Researcher: The target is 6-carboxy-5,6,7,8-tetrahydropterin synthase from Bacteroidota: MKTVRITKEINFEMAHALYGHDGPCKDIHGHSYKLTVTLRGKPIDDSASPKFGMVMDFADLKRILKSKVTDEFDHAVLVWDQSPFAKMAQDPLYGNIIPVSFQPTCENILLEIVRRVRPELPDGVELASMRLRETATSYAEWQAEDPN

The starting design is a 93-residue minibinder: GKSFVEIAEKELKKLAEKAKKAIRENDMDEKDFKKLLMEFHEDSIVKIQKRLREMKDPKEEEKFMDKVTKAFKKLVKELKEEYKKKRRRRNFR

Predicted starting complex, target first:
């Protein structure tokens, strides 16, 4: 019985404001993010299972990514909840400001997504890696083998 | 001179008028409008942050944020109403 990796990619639009950043004002901007999620596990070996032969159904993974990531983050502007911008949060309908408990860098957004998604995976399925691409040339990556 | 609140409110109103013009002049679907609102939020934060960096007194900063946040939220509501009005006019044609 062999371990296999499976990968799903999703895209979403998100902006972030970095409080206390010493760069130019134009560093506050939106991006077309690509999230790449790689799982590992053994294909289900029960022929009576409706998921026979899968590590995990991609439709179930899609549902988790929607509920834990894109439902909140797509078309949102993330701000640190200790920044003065947190007061600007209002009705979540259309173009919403979302206060978060971390400075919303690509790295910290990625770590929050890992934190949300990992517990949702079925027994026997491991999150192997995750990548959050911010631009055509830059991304952050988390790998399960890296030390805590 | 002008107060930091007056400067920021004028800048936010200018951003809102640009956004309203885009709504009136374009046939926006819901995805287009969500993107326009996201950009308005982002641009508004840029303007507000610039004014905050010029202040030295935390009490002045708090007062500023209270006033400009109220103005910002009113403008967001106006943008949503402009979009709804444009959508209703199209539907009744």
């Amino acid at each position: 019985m062999k371990t296999v990796r499976i990968t799903k990619e999703i895209n979403f639009e998100m902006a972030h404001a970095l409080y206390g950043h010493d760069g130019p004002c134009k560093d506050i901007h939106g991006h077309s993010y690509k999230l790449t999620v790689t799982l590992r596990g053994k294909p289900i070996d029960d022929s009576a299972s409706p998921k026979f032969g899968m590590v995990m159904d991609f439709a179930d993974l899609k549902r988790i990514l929607k509920s834990k990531v894109t439902d909140e983050f797509d078309h949102a502007v993330l701000v640190w909840d200790q920044s003065p911008f947190a007061k600007m949060a209002q009705d979540p309908l259309y173009g919403n400001i979302i206060p978060v408990s971390f400075q919303p860098t690509c790295e910290n957004i990625l770590l929050e997504i890992v934190r949300r998604v990992r517990p949702e995976l079925p027994d026997g399925v491991e999150l192997a890696s995750m990548r959050l691409r911010e631009t055509a040339t830059s991304y952050a990556e988390w790998q399960a083998e890296d030390p805590n | 001179g002008k107060s930091f609140v007056e400067i920021a409110e004028k800048e936010l109103k200018k951003l809102a008028e640009k956004a309203k013009k885009a709504i009136r002049e374009n046939d926006m679907d819901e995805k287009d409008f969500k993107k326009l609102l996201m950009e308005f939020h982002e641009d508004s934060i840029v303007k507000i942050q610039k004014r905050l960096r010029e202040m030295k007194d935390p009490k002045e900063e708090e007062k500023f944020m209270d006033k400009v946040t109220k103005a910002f939220k009113k403008l967001v509501k106006e943008l949503k109403e402009e979009y709804k009005k444009k959508r209703r006019r199209r539907n009744f044609r």

Where does it sit?

Modeller: Its second helix runs across the target's His75, Ala15, Ile28 and Phe85, and its third lies against Lys87, Met88, Gln90 and Tyr94. All structures and binding outcomes here are computed, not measured. Each mutant is compared with the parent, the best design so far. Substitutions are always in the binder, and the residues they touch are the target's.

Researcher: Take threonine in place of Lys35, which grazes Glu13 and His75, and aspartate in place of Glu42, which meets Ala15, Ile28 and His29 and hydrogen-bonds to the His29 and Gly30 backbone. Is binding preserved, improved or reduced?

Modeller: Improved, in the prediction, so this becomes the parent. Thr35 hydrogen-bonds to His75, while the shorter Asp42 keeps the Gly30 bond but leaves Ile28. Threonine's new bond may help, though the two effects can't be separated.

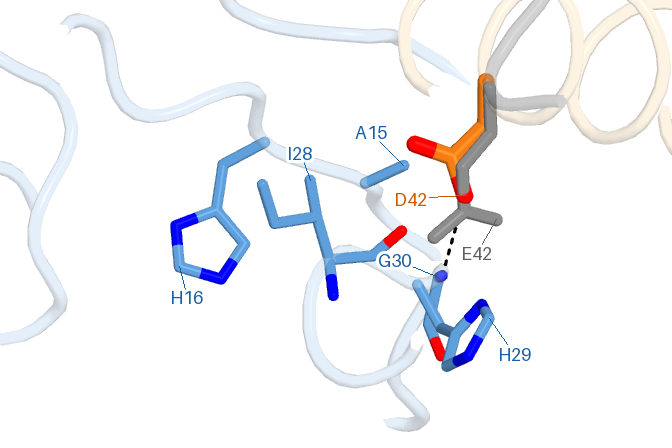
Aspartate in place of Glu42 near Ala15, Ile28, His29 and Gly30, with the old side chain gray, the new one orange and target residues blue. Here and below, any dashes link polar atoms that lie close in one sampled model; the text counts only contacts that most of the models share.

Researcher: In helix 2, Phe33 touches Tyr94, Ile45 sits against Ala17, Phe85 and Met88, and Arg53 bonds to the His21 backbone. Is binding preserved with valine, tyrosine and lysine in their respective places?

Modeller: No, predicted binding falls sharply, and no reliable pose emerges. Tyrosine may be too bulky and polar for the hydrophobic patch around position 45.

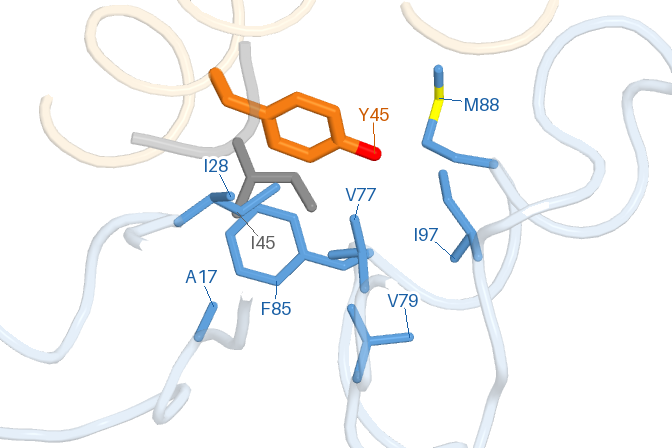
Tyrosine in place of Ile45, with the target's Ala17, Phe85, Met88 and Ile97.

Researcher: Consider tyrosine in place of both Phe33 and Met65, glutamate in place of Gln49, and arginine in place of Glu62. Phe33 meets Tyr94, Met65 meets Pro84 and Met88, Gln49 meets Phe85, and Glu62 has no stable partner. Does that improve or worsen binding?

Modeller: It worsens predicted binding greatly, leaving the placement uncertain. A charge beside Phe85 could be costly, as could a large ring against Pro84 and Met88.

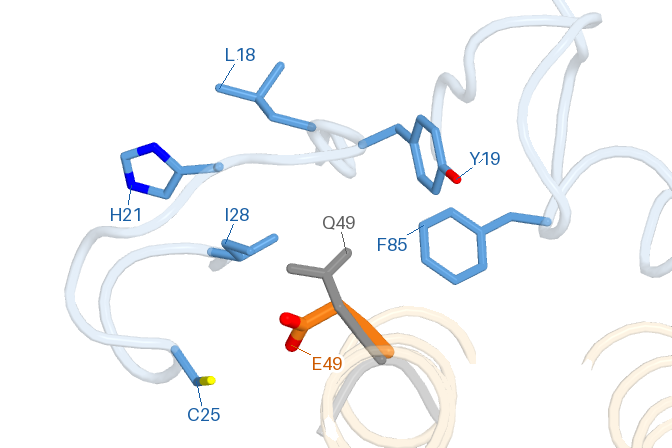
Glutamate in place of Gln49, overlaid on the parent's pose near Cys25, Ile28 and Phe85.

Researcher: Would it be worth keeping asparagine in place of Arg53, glutamine in place of Glu62 and isoleucine in place of Phe72? Arg53 bonds to the His21 backbone, Glu62 is free, and Phe72, in helix 3, rests on Met88 and Ile97.

Modeller: No, computed binding declines steeply, with no dependable complex. Isoleucine may not cover the hydrophobic surface that the ring does.

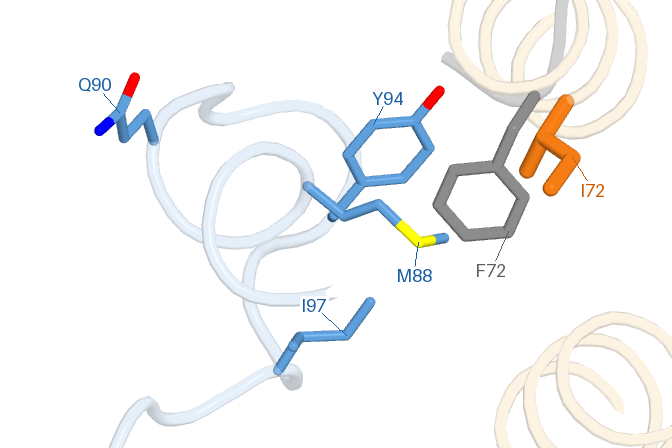
Isoleucine in place of Phe72, beside the target's Met88, Gln90 and Ile97.

Researcher: Try leucine in place of Asp42, asparagine in place of Ile45, methionine in place of Gln49 and lysine in place of Val76. The old residues touch Ala15, His29 and Gly30; Ala17, Phe85 and Met88; Phe85; and Gln90, respectively. Is this mutant predicted to bind more strongly?

Modeller: No, it appears much weaker, and the pose shifts. Leu42 has no stable contact, Asn45 bonds to the Tyr94 backbone, Met49 reaches Ile28, Phe85 and Met88, and Lys76 brushes Leu93. A polar residue at 45 plausibly undoes the hydrophobic anchoring.

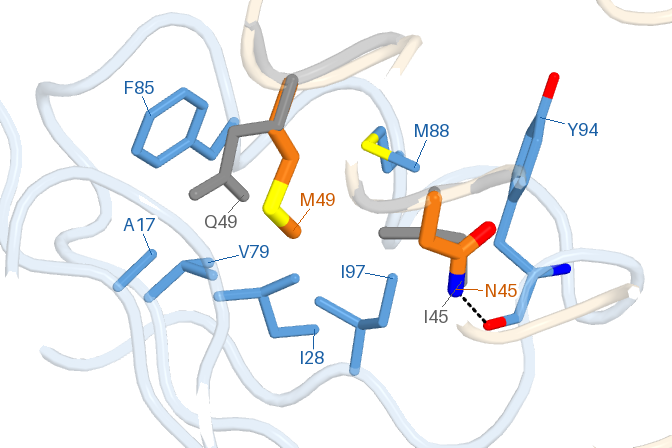
Methionine in place of Gln49 and asparagine in place of Ile45 near Ile28, Phe85, Met88 and Tyr94, with the parent overlaid on the new pose.

Researcher: What happens to binding with tyrosine in place of Phe33, methionine in place of Ile45 and isoleucine in place of Lys73? Phe33 meets Tyr94, Ile45 its hydrophobic patch, and Lys73 bonds to the Lys87 backbone while touching Met88 and Gln90.

Modeller: It is predicted to be reduced. Met45 adds Val77, Val79 and Ile97 as partners, but Tyr33 leaves Tyr94, and Ile73 cannot make lysine's hydrogen bond. Those losses may outweigh the extra packing.

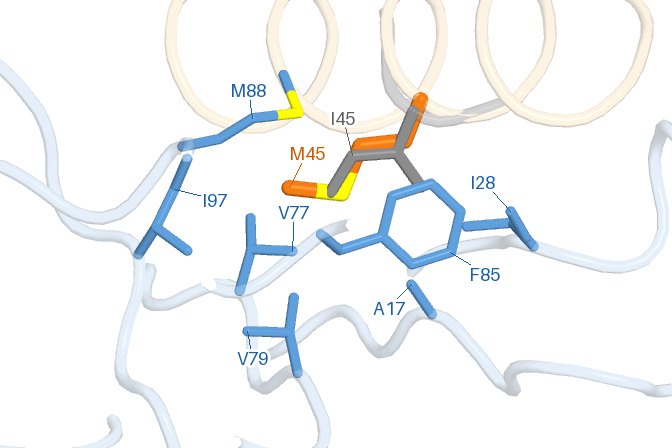
Methionine in place of Ile45, among the target's Ala17, Val77, Val79, Phe85, Met88 and Ile97.

Researcher: Is binding preserved with arginine in place of Lys18, asparagine in place of His41, methionine in place of Asp42 and alanine in place of Thr69? Lys18 is off the interface, His41 touches Asn96 and Ile97, Asp42 meets Ala15, His29 and Gly30, and Thr69 meets Lys87 and Met88.

Modeller: Preserved and greatly improved, by prediction, making this the parent. Met42 gives up the hydrogen bond but lies along Ala15, Ile28, His29 and Gly30, and the binder's Ile45 also reaches Ile28. Asn41 keeps Ile97, Ala69 keeps both partners, and Arg18 stays free. A flexible nonpolar chain at 42 and smaller residues at 41 and 69 may permit a closer fit, but none is tested alone.

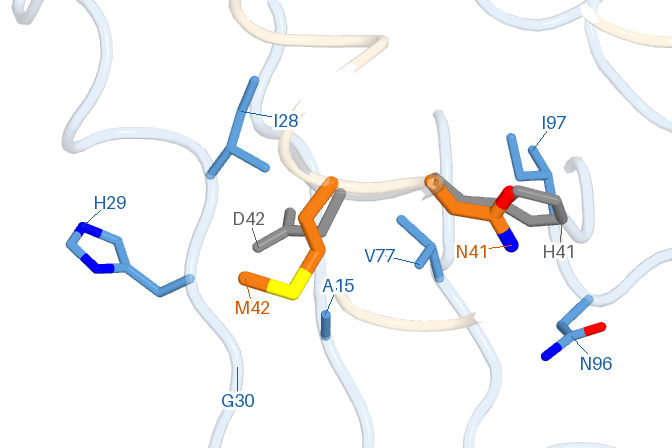
Methionine in place of Asp42 and asparagine in place of His41, with the target's Ala15, Ile28, His29, Gly30 and Ile97.

Researcher: Can you tell me whether valine in place of Glu9, tyrosine in place of Phe72 and glutamate in place of Lys74 improve or worsen binding? Only Phe72 has steady partners, Met88 and Ile97.

Modeller: Neither; the prediction looks neutral, and the parent stays. Tyr72 keeps both contacts, presumably because the ring is retained, and the other two remain off the interface.

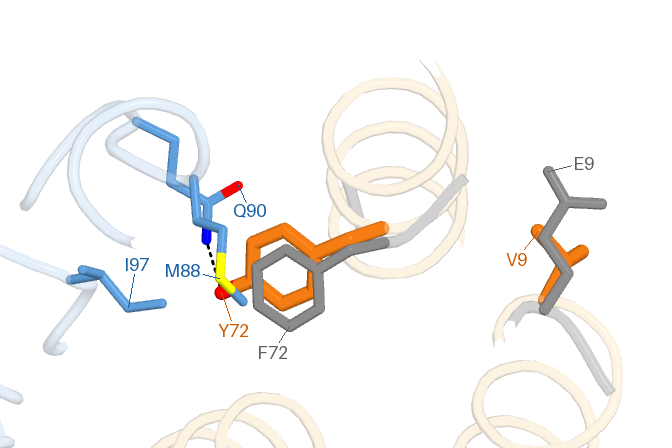
Tyrosine in place of Phe72 and valine in place of Glu9, with the target's Met88, Gln90 and Ile97.

Researcher: Suppose we adopt phenylalanine in place of Gln49, lysine in place of Arg53, tryptophan in place of Phe72 and proline in place of Lys80. Gln49 meets Phe85, Arg53 now bonds to the Gly23 backbone, Phe72 meets Met88 and Ile97, and Lys80 skims Gln90 and the Leu93 to Gly95 loop. Are they worth keeping?

Modeller: No, predicted binding drops heavily, without a trustworthy pose. Proline could disrupt helix 3, and the larger rings may crowd the interface.

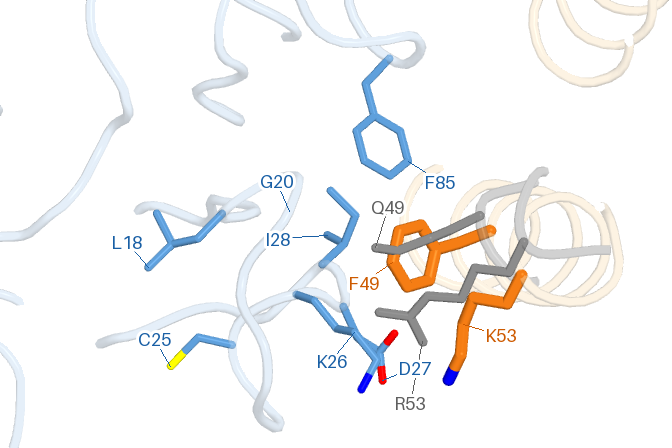
Phenylalanine in place of Gln49 and lysine in place of Arg53, near the target's Cys25, Ile28 and Phe85.

Researcher: Is stronger binding predicted with tyrosine in place of Lys31, tryptophan in place of Val46, isoleucine in place of Glu62 and arginine in place of Phe72? Lys31 grazes His75, Val46 meets Cys25 and Ile28, Glu62 grazes Lys87, and Phe72 covers Met88 and Ile97.

Modeller: No, it appears far weaker, and the binder can't be placed with confidence. Arginine would bring charge to a hydrophobic surface, and tryptophan may not fit where valine does.

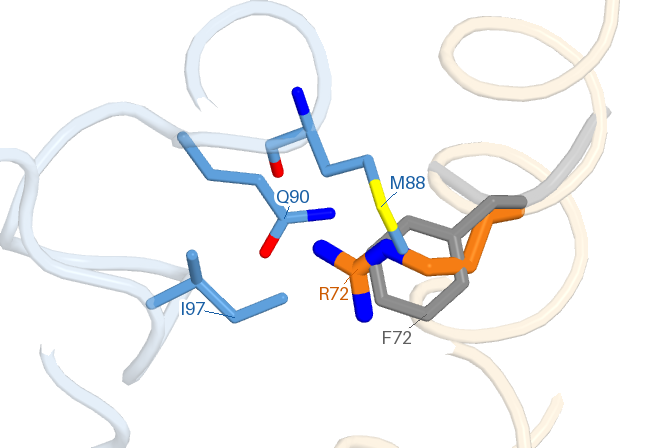
Arginine in place of Phe72, overlaid on the parent's pose beside Met88, Gln90 and Ile97.

Researcher: Take isoleucine in place of Thr35 and leucine in place of both Asn41 and Ile45. Thr35 bonds to His75, Asn41 touches Ile97, and Ile45 meets Ala17, Ile28, Phe85, Met88 and Ile97. Is binding preserved, improved or reduced?

Modeller: Reduced, according to the prediction. Leu41 gains Val77 and Asn96, but Ile35 loses the hydrogen bond and Leu45 loses Ala17 and Ile97. Shape and polar pairing seem to matter more than added hydrophobicity.

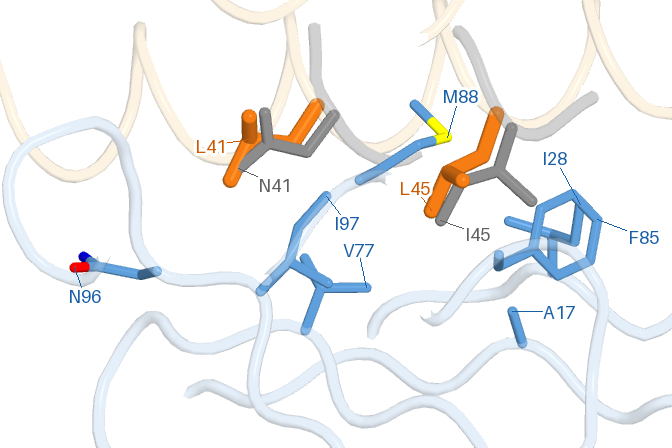
Leucine in place of both Ile45 and Asn41, with the target's Ile28, Val77, Phe85, Met88 and Ile97.

Researcher: Is binding preserved with threonine in place of Lys34, methionine in place of Ile48 and leucine in place of Ala69? Lys34 touches His75, Ile48 touches Met88, and Ala69 touches Lys87 and Met88.

Modeller: No, modelled binding is much reduced. Thr34 and Leu69 keep their partners, while Met48 only skims Phe85 and Met88. The binder's Met42 loses Gly30 and its Ile45 loses Ile28. Bulk at 69 might push the helices outward, though the contacts don't fully explain so large a drop.

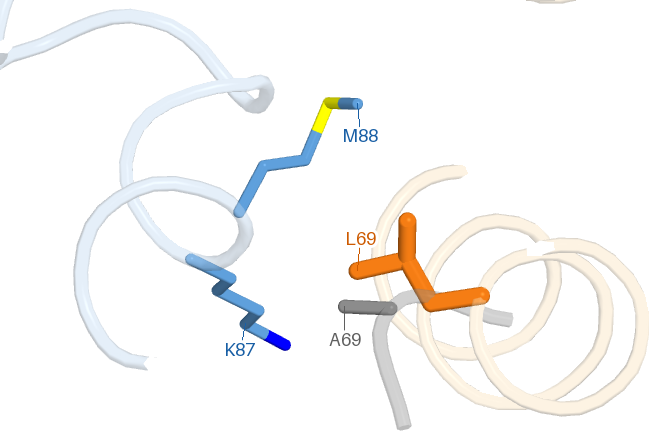
Leucine in place of Ala69, beside the target's Lys87 and Met88.

Researcher: Does proline in place of Phe4, which is off the interface, with tyrosine in place of Phe72, on Met88 and Ile97, improve or worsen binding?

Modeller: Neither; predicted binding is comparable, so the parent stays. Pro4 makes no steady contact and Tyr72 again keeps both partners, suggesting room for its hydroxyl.

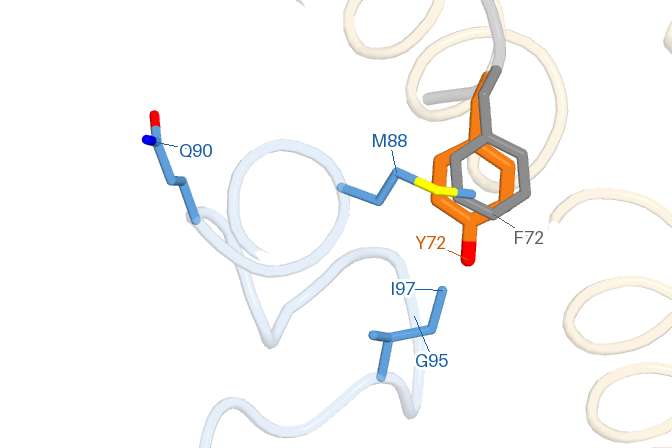
Tyrosine in place of Phe72, with the target's Met88, Gln90, Gly95 and Ile97.

Researcher: Would methionine in place of Val46, phenylalanine in place of Gln49, arginine in place of Ala69 and leucine in place of Phe72 be worth keeping? The old residues touch Cys25 and Ile28; Phe85; Lys87 and Met88; and Met88 and Ile97, respectively.

Modeller: No, predicted binding declines markedly, in a different pose. Met46 reaches Ala15 and Gly30, Phe49 settles among Ile28, Phe85, Met88 and Ile97, Arg69 forms a salt bridge with Asp91, and Leu72 moves to Leu93 and Tyr94. The larger side chains probably don't fit the original arrangement.

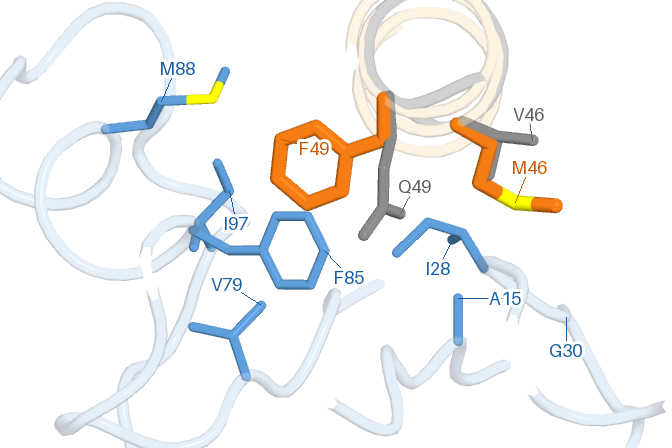
Phenylalanine in place of Gln49 and methionine in place of Val46 near Ala15, Ile28, Phe85 and Met88, with the parent overlaid on the new pose.

Researcher: Now consider arginine in place of Lys31 and alanine in place of both Arg53 and Val76. Lys31 grazes His75, Arg53 bonds to the Gly23 backbone, and Val76 meets Gln90. Is this mutant predicted to bind more strongly?

Modeller: Yes, it appears to, and it becomes the parent. Arg31 rests on His75 and forms salt bridges with Glu13 and Asp74. Ala53 has no stable partner and Ala76 only brushes Gln90, while the binder's Glu30 and Phe33 gain Tyr94. Arginine's broad charged tip suits that acidic pair and may explain the gain, though it isn't isolated.

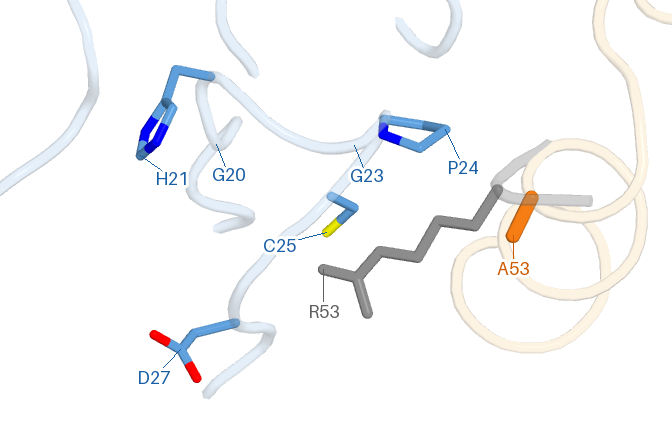
Alanine in place of Arg53, near the target's His21, Gly23, Pro24 and Cys25.

Researcher: How does binding respond to methionine in place of both Lys34 and Leu37, and serine in place of Gln49? Lys34 meets His75 and Tyr94, Leu37 meets Tyr94 and Gly95, and Gln49 meets Cys25 and Phe85.

Modeller: It is predicted to fall greatly, with no well-defined pose. Serine may be too short to bridge Cys25 and Phe85, and the methionines could disturb packing around Tyr94.

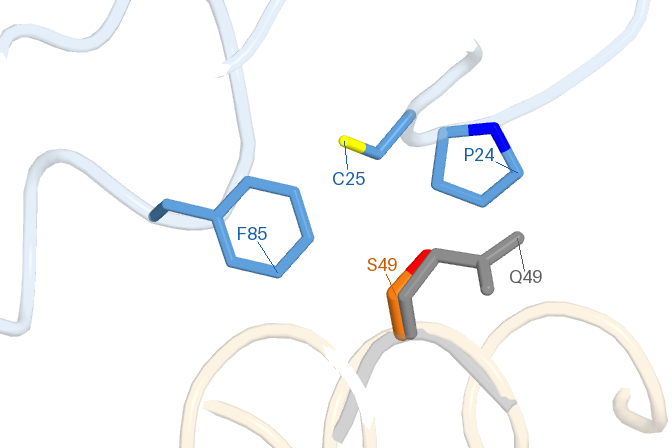
Serine in place of Gln49, overlaid on the parent's pose near Pro24, Cys25 and Phe85.

Researcher: Which design is best overall?

Modeller: The current parent, predicted to bind far better than the start through a confidently modelled interface. It carries Arg18, Arg31, Thr35, Asn41, Met42, Ala53, Ala69 and Ala76: GKSFVEIAEKELKKLAERAKKAIRENDMDERDFKTLLMEFNMDSIVKIQKRLAEMKDPKEEEKFMDKVAKAFKKLAKELKEEYKKKRRRRNFR

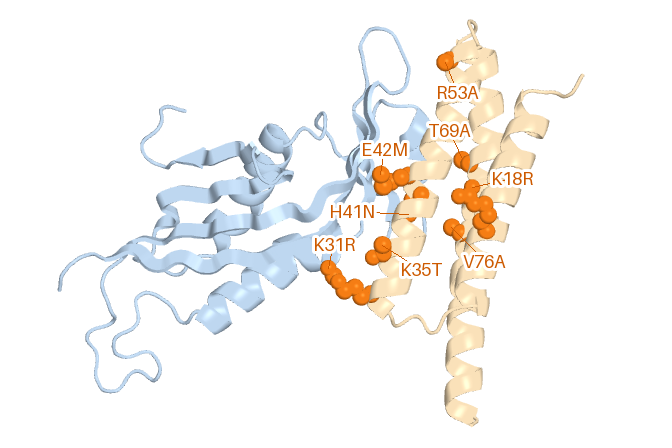
The final complex, with the target pale blue, the binder pale orange and side chains that differ from the start as orange spheres.

Researcher: What does this target want from a binder?

Modeller: The predictions favor a snug hydrophobic center. The binder's Ile45, Ile48, Met65 and Phe72 gather around the target's Met88, with Ile45 also reaching Ile28, Phe85 and Ile97. Position 72 accepts phenylalanine or tyrosine, and methionine suits position 42, along Ala15 and Ile28 to Gly30.

At the edges, they favor polar pairing: arginine at 31 for Glu13 and Asp74, threonine at 35 for His75, asparagine at 41 and lysine at 80 for Gln90, and aspartate at 66 for Lys87. Position 69 seems best kept small, and arginine at 53 looks dispensable.

They argue against replacing the binder's Phe33, Ile45, Val46 or Gln49, and against adding charge or bulk to the center. Every mutant altering one of those four is predicted to bind worse, although each carries other substitutions that could share the blame.